Scientist: The target is TusB, a sulfurtransferase complex subunit from Halomonadaceae, and the binder is a nanobody, with both chains numbered sequentially as shown.
Target sequence: MLHILNKPPHSDAAVQMLNALSNGDSVVLIEDGVQAALYPEWQGWATSAASIFMLAEDAISRGIHSIAITHGLPLIEMDGFVALTEQHEQIISWY
Starting binder, the first baseline: DVQLQASGGGSVQAGGSLRLSCVASQNDSGIFLMGWYRQVPGSQRERVALILEDYIKYAGSVEGRFTISRDNAKNSIYLQMNNLKPEDSAVYYCRALPRYQYWGQGTQVTVSS

Predicted complex (target, then binder):
Amino acid sequence: MLHILNKPPHSDAAVQMLNALSNGDSVVLIEDGVQAALYPEWQGWATSAASIFMLAEDAISRGIHSIAITHGLPLIEMDGFVALTEQHEQIISWY
Amino acid sequence: DVQLQASGGGSVQAGGSLRLSCVASQNDSGIFLMGWYRQVPGSQRERVALILEDYIKYAGSVEGRFTISRDNAKNSIYLQMNNLKPEDSAVYYCRALPRYQYWGQGTQVTVSS
């Protein structure tokens, strides 16, 4: 399953998403969800259930791209995000 | 739930134009990706055009001929198809990604030479 989160890591949406993760899931953080790069303590970073990516375009527009690179956080480009949405039959957006 | 209603298909001669419309008919907020896909029987569904916020992507075979647009007030997208070719003949499906992924039922486009 693909999860898409557009809210900050402490939001109800982020908490609900983390509770719904299953092994082999993917997560893409978009819009305000890229703020997770500012919170190394966020429990989403500790999960082994899912691969978590941040949309690079949103990280850039919100001024956190260099922080994400410095911390080695996974970035995905827009074309990669679109491809990911086309590769999953089950998708849920958390907002 | 969201239901998508696609319309505007039909038959035209090569070189002609059509405009497809897709309207989300149920109350939904947060639709961030909408697009058009097409399928010929026996083939996989292929991307024609999509909008993700300000990001727009076209299939190479339609770039310069097709234009996607969105009206957020009406929860609608449109596909202006100019200079149509026989290879554009397909069923055109609308796709939307609000909370869950949704597909319309499709509208037939037939381009005769």
The structures and every verdict on binding here are computed estimates of interface quality, and no experiment stands behind them. Would R95H be considered an affinity-maturing change?

Colleague: No, it is predicted to erode affinity, and by a large margin. R95 sits in CDR3, the third of the nanobody's binding loops. In the baseline its side chain packs against the target's T85 and hydrogen-bonds to both that residue's side chain and its backbone. For H95 the model offers no pose worth trusting, so its new contacts can't be read. A likely reason is that histidine is shorter than arginine and usually uncharged, so it replaces that grip poorly. The baseline stays as it was.

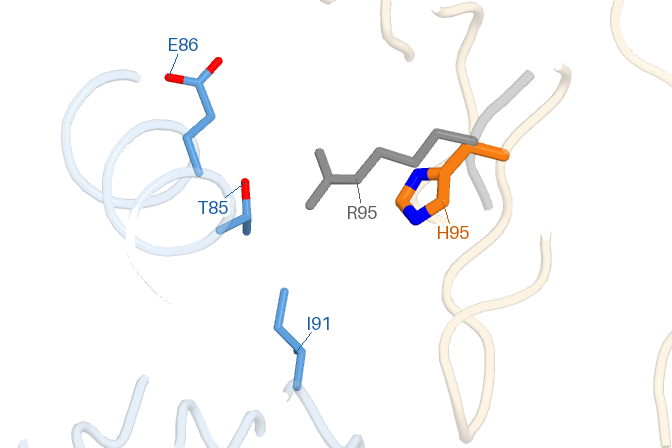
Close-up of R95H, with the old side chain in gray, the new one in orange and the target's T85, E86 and I91 in blue. The close-ups each come from a single predicted structure, whose polar contacts are dashed; the description keeps to bonds found in a majority of the models.

Scientist: I only have budget for variants that improve binding. Does the double mutation Y55I plus R95G qualify?

Colleague: It doesn't; predicted binding goes down, again by a lot. Y55, in CDR2, packs on the target's M78 and V82 and hydrogen-bonds to its D79, while R95 holds T85. Neither replacement gets a reliable pose. Isoleucine has no ring or hydroxyl and glycine has no side chain at all, so both anchors are probably weakened, but the pair can't be split into separate blames. The baseline is unchanged.

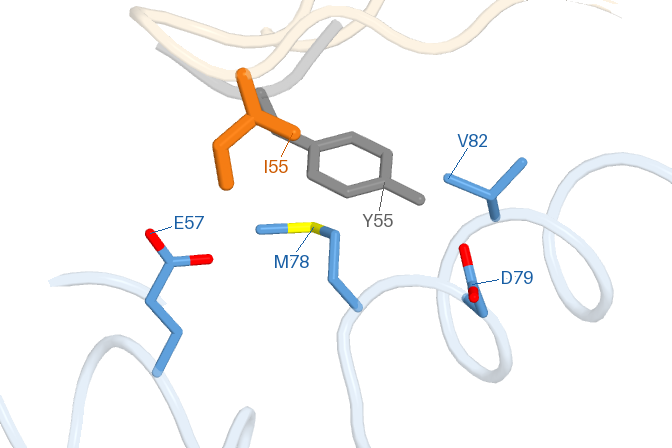
Close-up of Y55I, laid onto the earlier design's pose, with the target's E57, M78, D79 and V82.

Scientist: With E53R and L97I together, is binding to the target tightened or loosened?

Colleague: Tightened, by the model's reckoning, and plainly so. E53 in CDR2 is an acid lying close to two target acids, E31 and D58. R53 instead forms salt bridges with the target's E31, E57 and D58 and packs on M78. In CDR3, I97 keeps the contacts L97 had, with the target's T85 and I91. Swapping repulsion for attraction is the likelier source of the gain, though the two mutations weren't separated. Both enter the baseline, where S29 of CDR1 now also reaches the target's Y95.

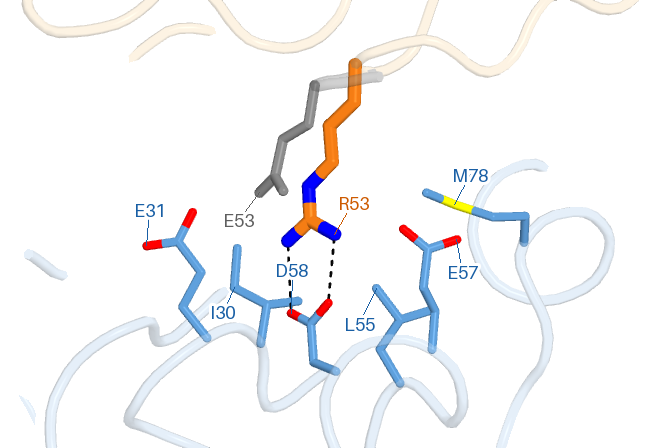
Close-up of E53R, with the target's I30, E31, L55, E57, D58 and M78.

Scientist: With respect to the target, does the variant carrying Y55R and R99I bind more tightly than that new baseline?

Colleague: No; binding is predicted to be far weaker. R55 leaves the target's M78, V82 and D79 and rests against E57 instead. In CDR3, I99 keeps what R99 had: a backbone-to-backbone hydrogen bond with the target's S93 and packing on Y95. S29 also loses its contacts with Y95. The lost ring at 55 may account for much of the drop, but R99I can't be cleared. Neither mutation is kept.

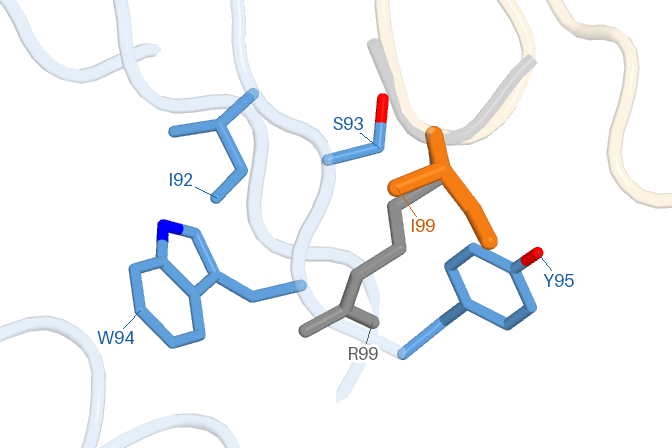
Close-up of R99I, with the target's I92, S93, W94 and Y95.

Scientist: Should I prioritize Y55W with I97Y when choosing which binders to make?

Colleague: No, deprioritize it; predicted binding falls steeply. Y55 and I97 contact different patches, M78, V82 and D79 for the first and T85 and I91 for the second. Neither new side chain is placed with any confidence. Both are larger than what they replace, so crowding is a reasonable guess, but no more than that. The baseline holds.

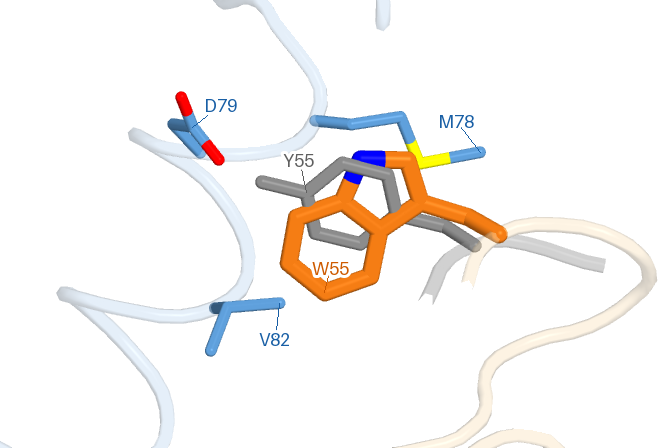
Close-up of Y55W, with the target's M78, D79 and V82.

Scientist: Would Y55F, on its own, be considered an affinity-maturing change?

Colleague: No, predicted affinity stays flat. F55 loses the hydrogen bond to the target's D79 but still packs on M78 and V82, and now on D79 as well. The mutation removes only a hydroxyl, which suggests that the ring matters more here than the polar contact. With no gain to show, it isn't adopted, and the baseline keeps Y55.

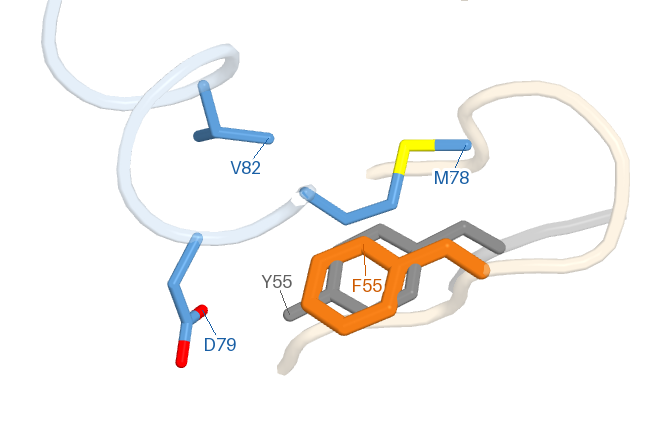
Close-up of Y55F, with the target's M78, D79 and V82.

Scientist: Again, the budget covers only variants that improve binding. Does L52V plus R53D qualify?

Colleague: It doesn't; binding is predicted to drop sharply. Both positions are in CDR2. V52 still packs on the target's M78 but no longer reaches F81. D53 gives up all three salt bridges and sits close to E31, another acid. Contacts from S29 to Y95 and from Y55 to V82 go too. Like charges facing each other probably hurt, with the shorter valine as a possible second cost. The baseline carries on without them.

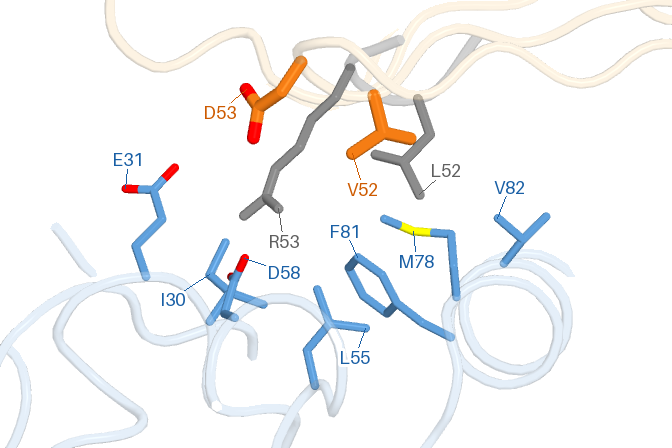
Close-up of R53D and L52V, with the target's I30, E31, L55, D58, M78, F81 and V82.

Scientist: With L33Y, is binding tightened or loosened?

Colleague: Loosened, by the look of the prediction, though this isn't one of the collapses. L33, in CDR1, packs on the target's T85. Y33 makes only faint contact with T85 and E86, and S29 lets go of Y95. Tyrosine is bulkier and more polar than leucine, which may suit this spot less well. L33 stays in the baseline.

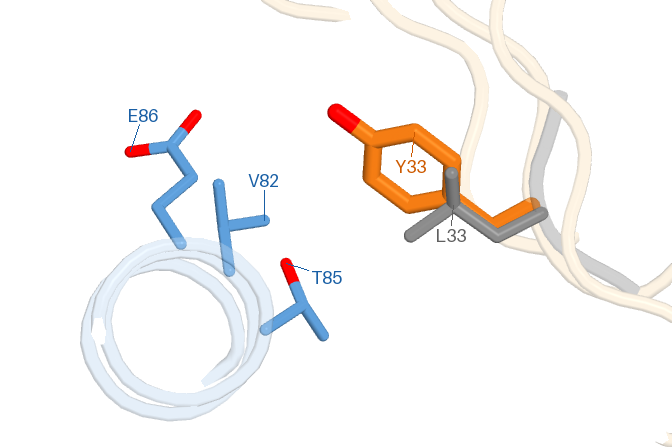
Close-up of L33Y, with the target's V82, T85 and E86.

Scientist: Does the triple variant Y55W, R95L and I97S bind the target more tightly than the baseline?

Colleague: No; binding is modelled as much weaker. The baseline residues cover M78, V82 and D79 from position 55, and T85 and I91 from positions 95 and 97. None of the three replacements has a dependable pose. Leucine can't form arginine's side-chain hydrogen bonds and serine offers little greasy surface, so lost contacts are plausible, but no single mutation can be singled out. All three are dropped.

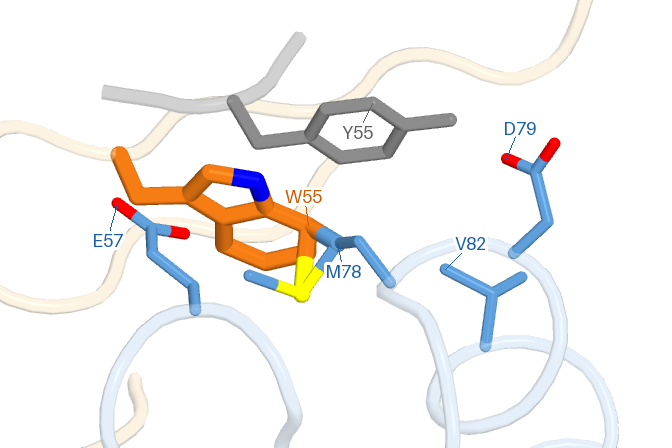
Close-up of Y55W, with the target's E57, M78, D79 and V82.

Scientist: Should I prioritize L50W together with R99Q?

Colleague: No, deprioritize it; predicted binding falls, though not drastically. The mutated residues look much as before: W50, in CDR2, still packs on the target's V82, and Q99 keeps its backbone pairing with S93 and its packing on Y95. The changes are nearby, where Y55 trades its hydrogen bond with D79 for one with E57 and S29 loses Y95. Those contacts don't clearly explain the loss. The baseline is untouched.

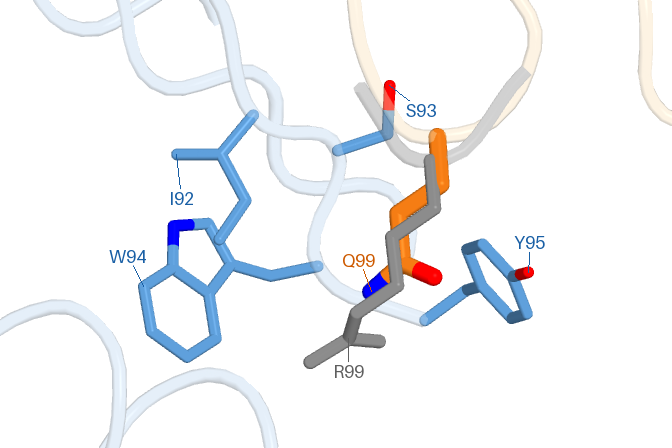
Close-up of R99Q, with the target's I92, S93, W94 and Y95.

Scientist: Would R95Y be considered affinity-maturing?

Colleague: No, it is predicted to erode affinity. Y95 of the binder only grazes the target's T85 and I91, where R95 had packing and two hydrogen bonds. Elsewhere, Y37 loses its hydrogen bond to E86, L50 its packing on V82, and R53 its salt bridge with E31. An aromatic ring apparently can't stand in for arginine's long, charged side chain. R95 remains in the baseline.

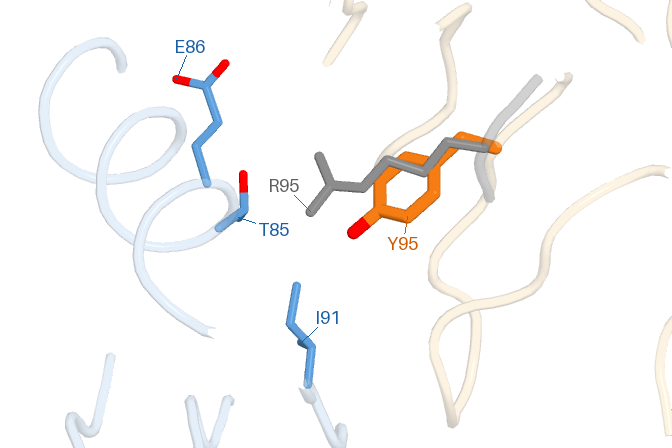
Close-up of R95Y, with the target's T85, E86 and I91.

Scientist: Does L33W plus R95D earn a place in a budget reserved for improvements?

Colleague: It doesn't; binding is predicted to go down heavily. W33 hardly meets the target's T85, D95 finds no lasting partner, and the whole binder shifts. In the new pose K57 forms a salt bridge with E86, but Y37 loses its bond to that residue and S29 loses Y95. Reversing the charge at 95 probably costs the hold on T85, though L33W may contribute. The baseline keeps L33 and R95.

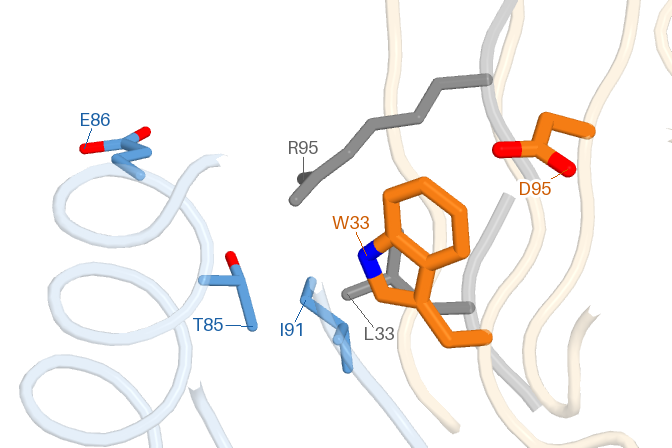
Close-up of R95D and L33W, with the target's T85, E86 and I91.

Scientist: With Q101N, is binding tightened or loosened?

Colleague: Seemingly neither, as far as the model can tell. Q101, near the end of CDR3, uses its side chain to hydrogen-bond to the backbone of the target's E89 and packs on I91. N101 does both as well, which fits, since the two side chains carry the same amide group. S29 loses its contacts with Y95, without a visible penalty. Being no better, the mutation isn't carried forward.

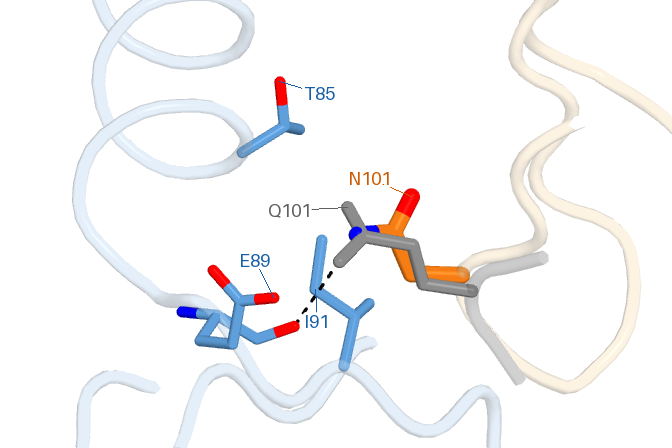
Close-up of Q101N, with the target's T85, E89 and I91.

Scientist: Does the variant with D28N and R53D bind more tightly than the baseline?

Colleague: No; binding is predicted to be far weaker. D28, in CDR1, scarcely meets the target's Y95, whereas R53 bridges E31, E57 and D58. Neither new residue is confidently placed. Putting an acid at 53, opposite those acids, is the likelier culprit, but D28N came along with it. The baseline doesn't move.

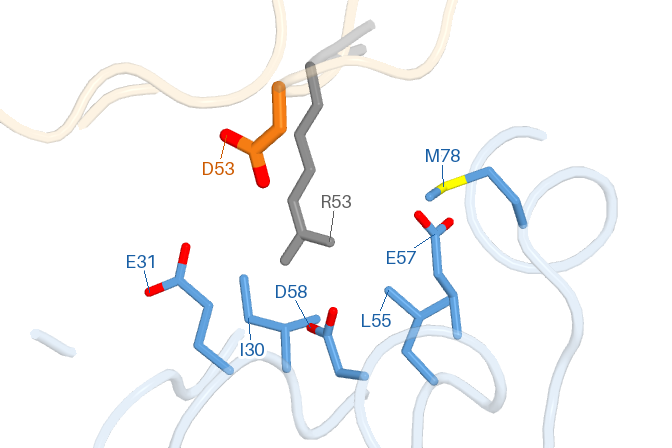
Close-up of R53D, with the target's I30, E31, L55, E57, D58 and M78.

Scientist: Should I prioritize the triple F32L, Y55F and P98F?

Colleague: Yes, prioritize it; predicted binding rises plainly. In CDR1, L32 packs on the target's F81 where F32 had packed on I4. F55 keeps the packing on M78 and V82 without the hydrogen bond to D79. In CDR3, F98 keeps its backbone hydrogen bond to S93. Since Y55F was flat alone, the gain probably involves F32L, P98F or the combination. All three join the baseline.

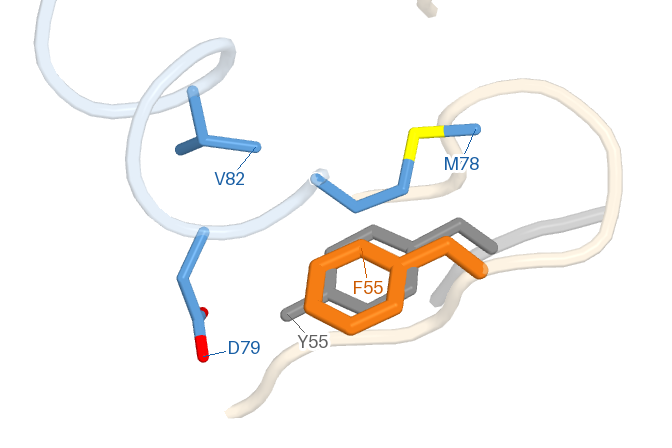
Close-up of Y55F, with the target's M78, D79 and V82.

Scientist: Would F98A, made on that baseline, be considered an affinity-maturing change?

Colleague: Yes, it is predicted to mature affinity, again plainly. A98 retains the backbone hydrogen bond to the target's S93, the only contact listed for F98. The bulky ring therefore seems unnecessary, though the contacts don't show why losing it helps. F98A enters the baseline.

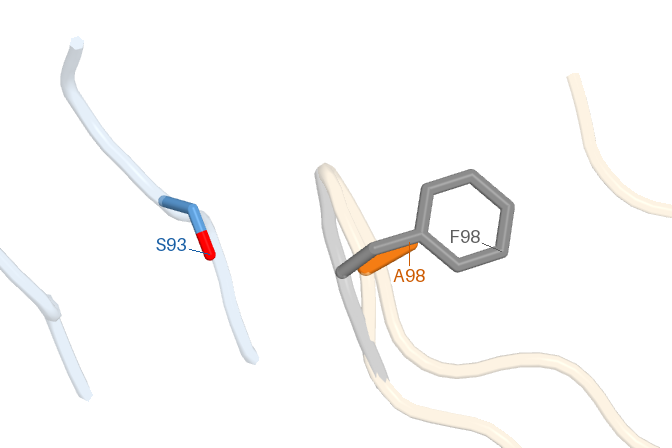
Close-up of F98A, with the target's S93.

Scientist: Which design is best overall?

Colleague: This last one, predicted to be far better than the start. It carries F32L, E53R, Y55F, L97I and P98A.
Final binder: DVQLQASGGGSVQAGGSLRLSCVASQNDSGILLMGWYRQVPGSQRERVALILRDFIKYAGSVEGRFTISRDNAKNSIYLQMNNLKPEDSAVYYCRAIARYQYWGQGTQVTVSS

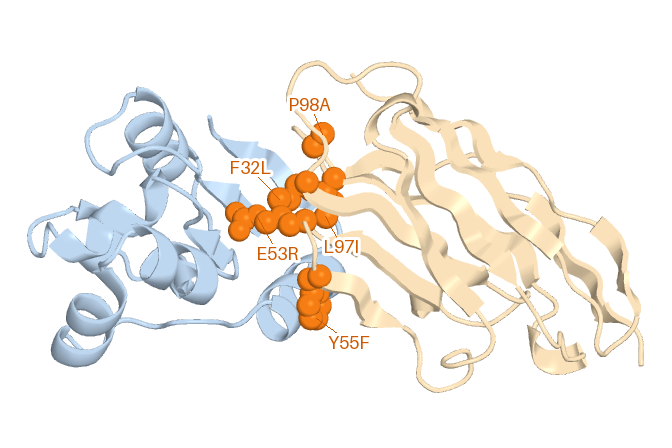
The whole final complex, with the target in pale blue, the binder in pale orange and the side chains that differ from the start as orange spheres.

Scientist: So what does this target want from a binder?

Colleague: The predictions favor positive charge facing its acids. Arginine at 53 suits E31, E57 and D58, and aspartate there sank both variants that carried it, each time with a partner mutation. Keep R95 for T85: histidine and tyrosine each lost on their own, and glycine, leucine and aspartate lost in company. At 55, keep a phenylalanine or tyrosine ring over M78 and V82; isoleucine, arginine and tryptophan appeared only in losing combinations. Leucine is favored at 33, where tyrosine lost alone. Position 101 accepts glutamine or asparagine. At 98, small alanine beats phenylalanine, but it was never compared directly with the original proline. Leucine at 32 and isoleucine at 97 arrived in winning groups, so their own shares are unknown. R47 and Y37 on E86, and K57 on D79, were never mutated, and their contacts are reason enough to leave them alone. Above all, avoid placing acids against the acidic patch or giving up the arginine at T85.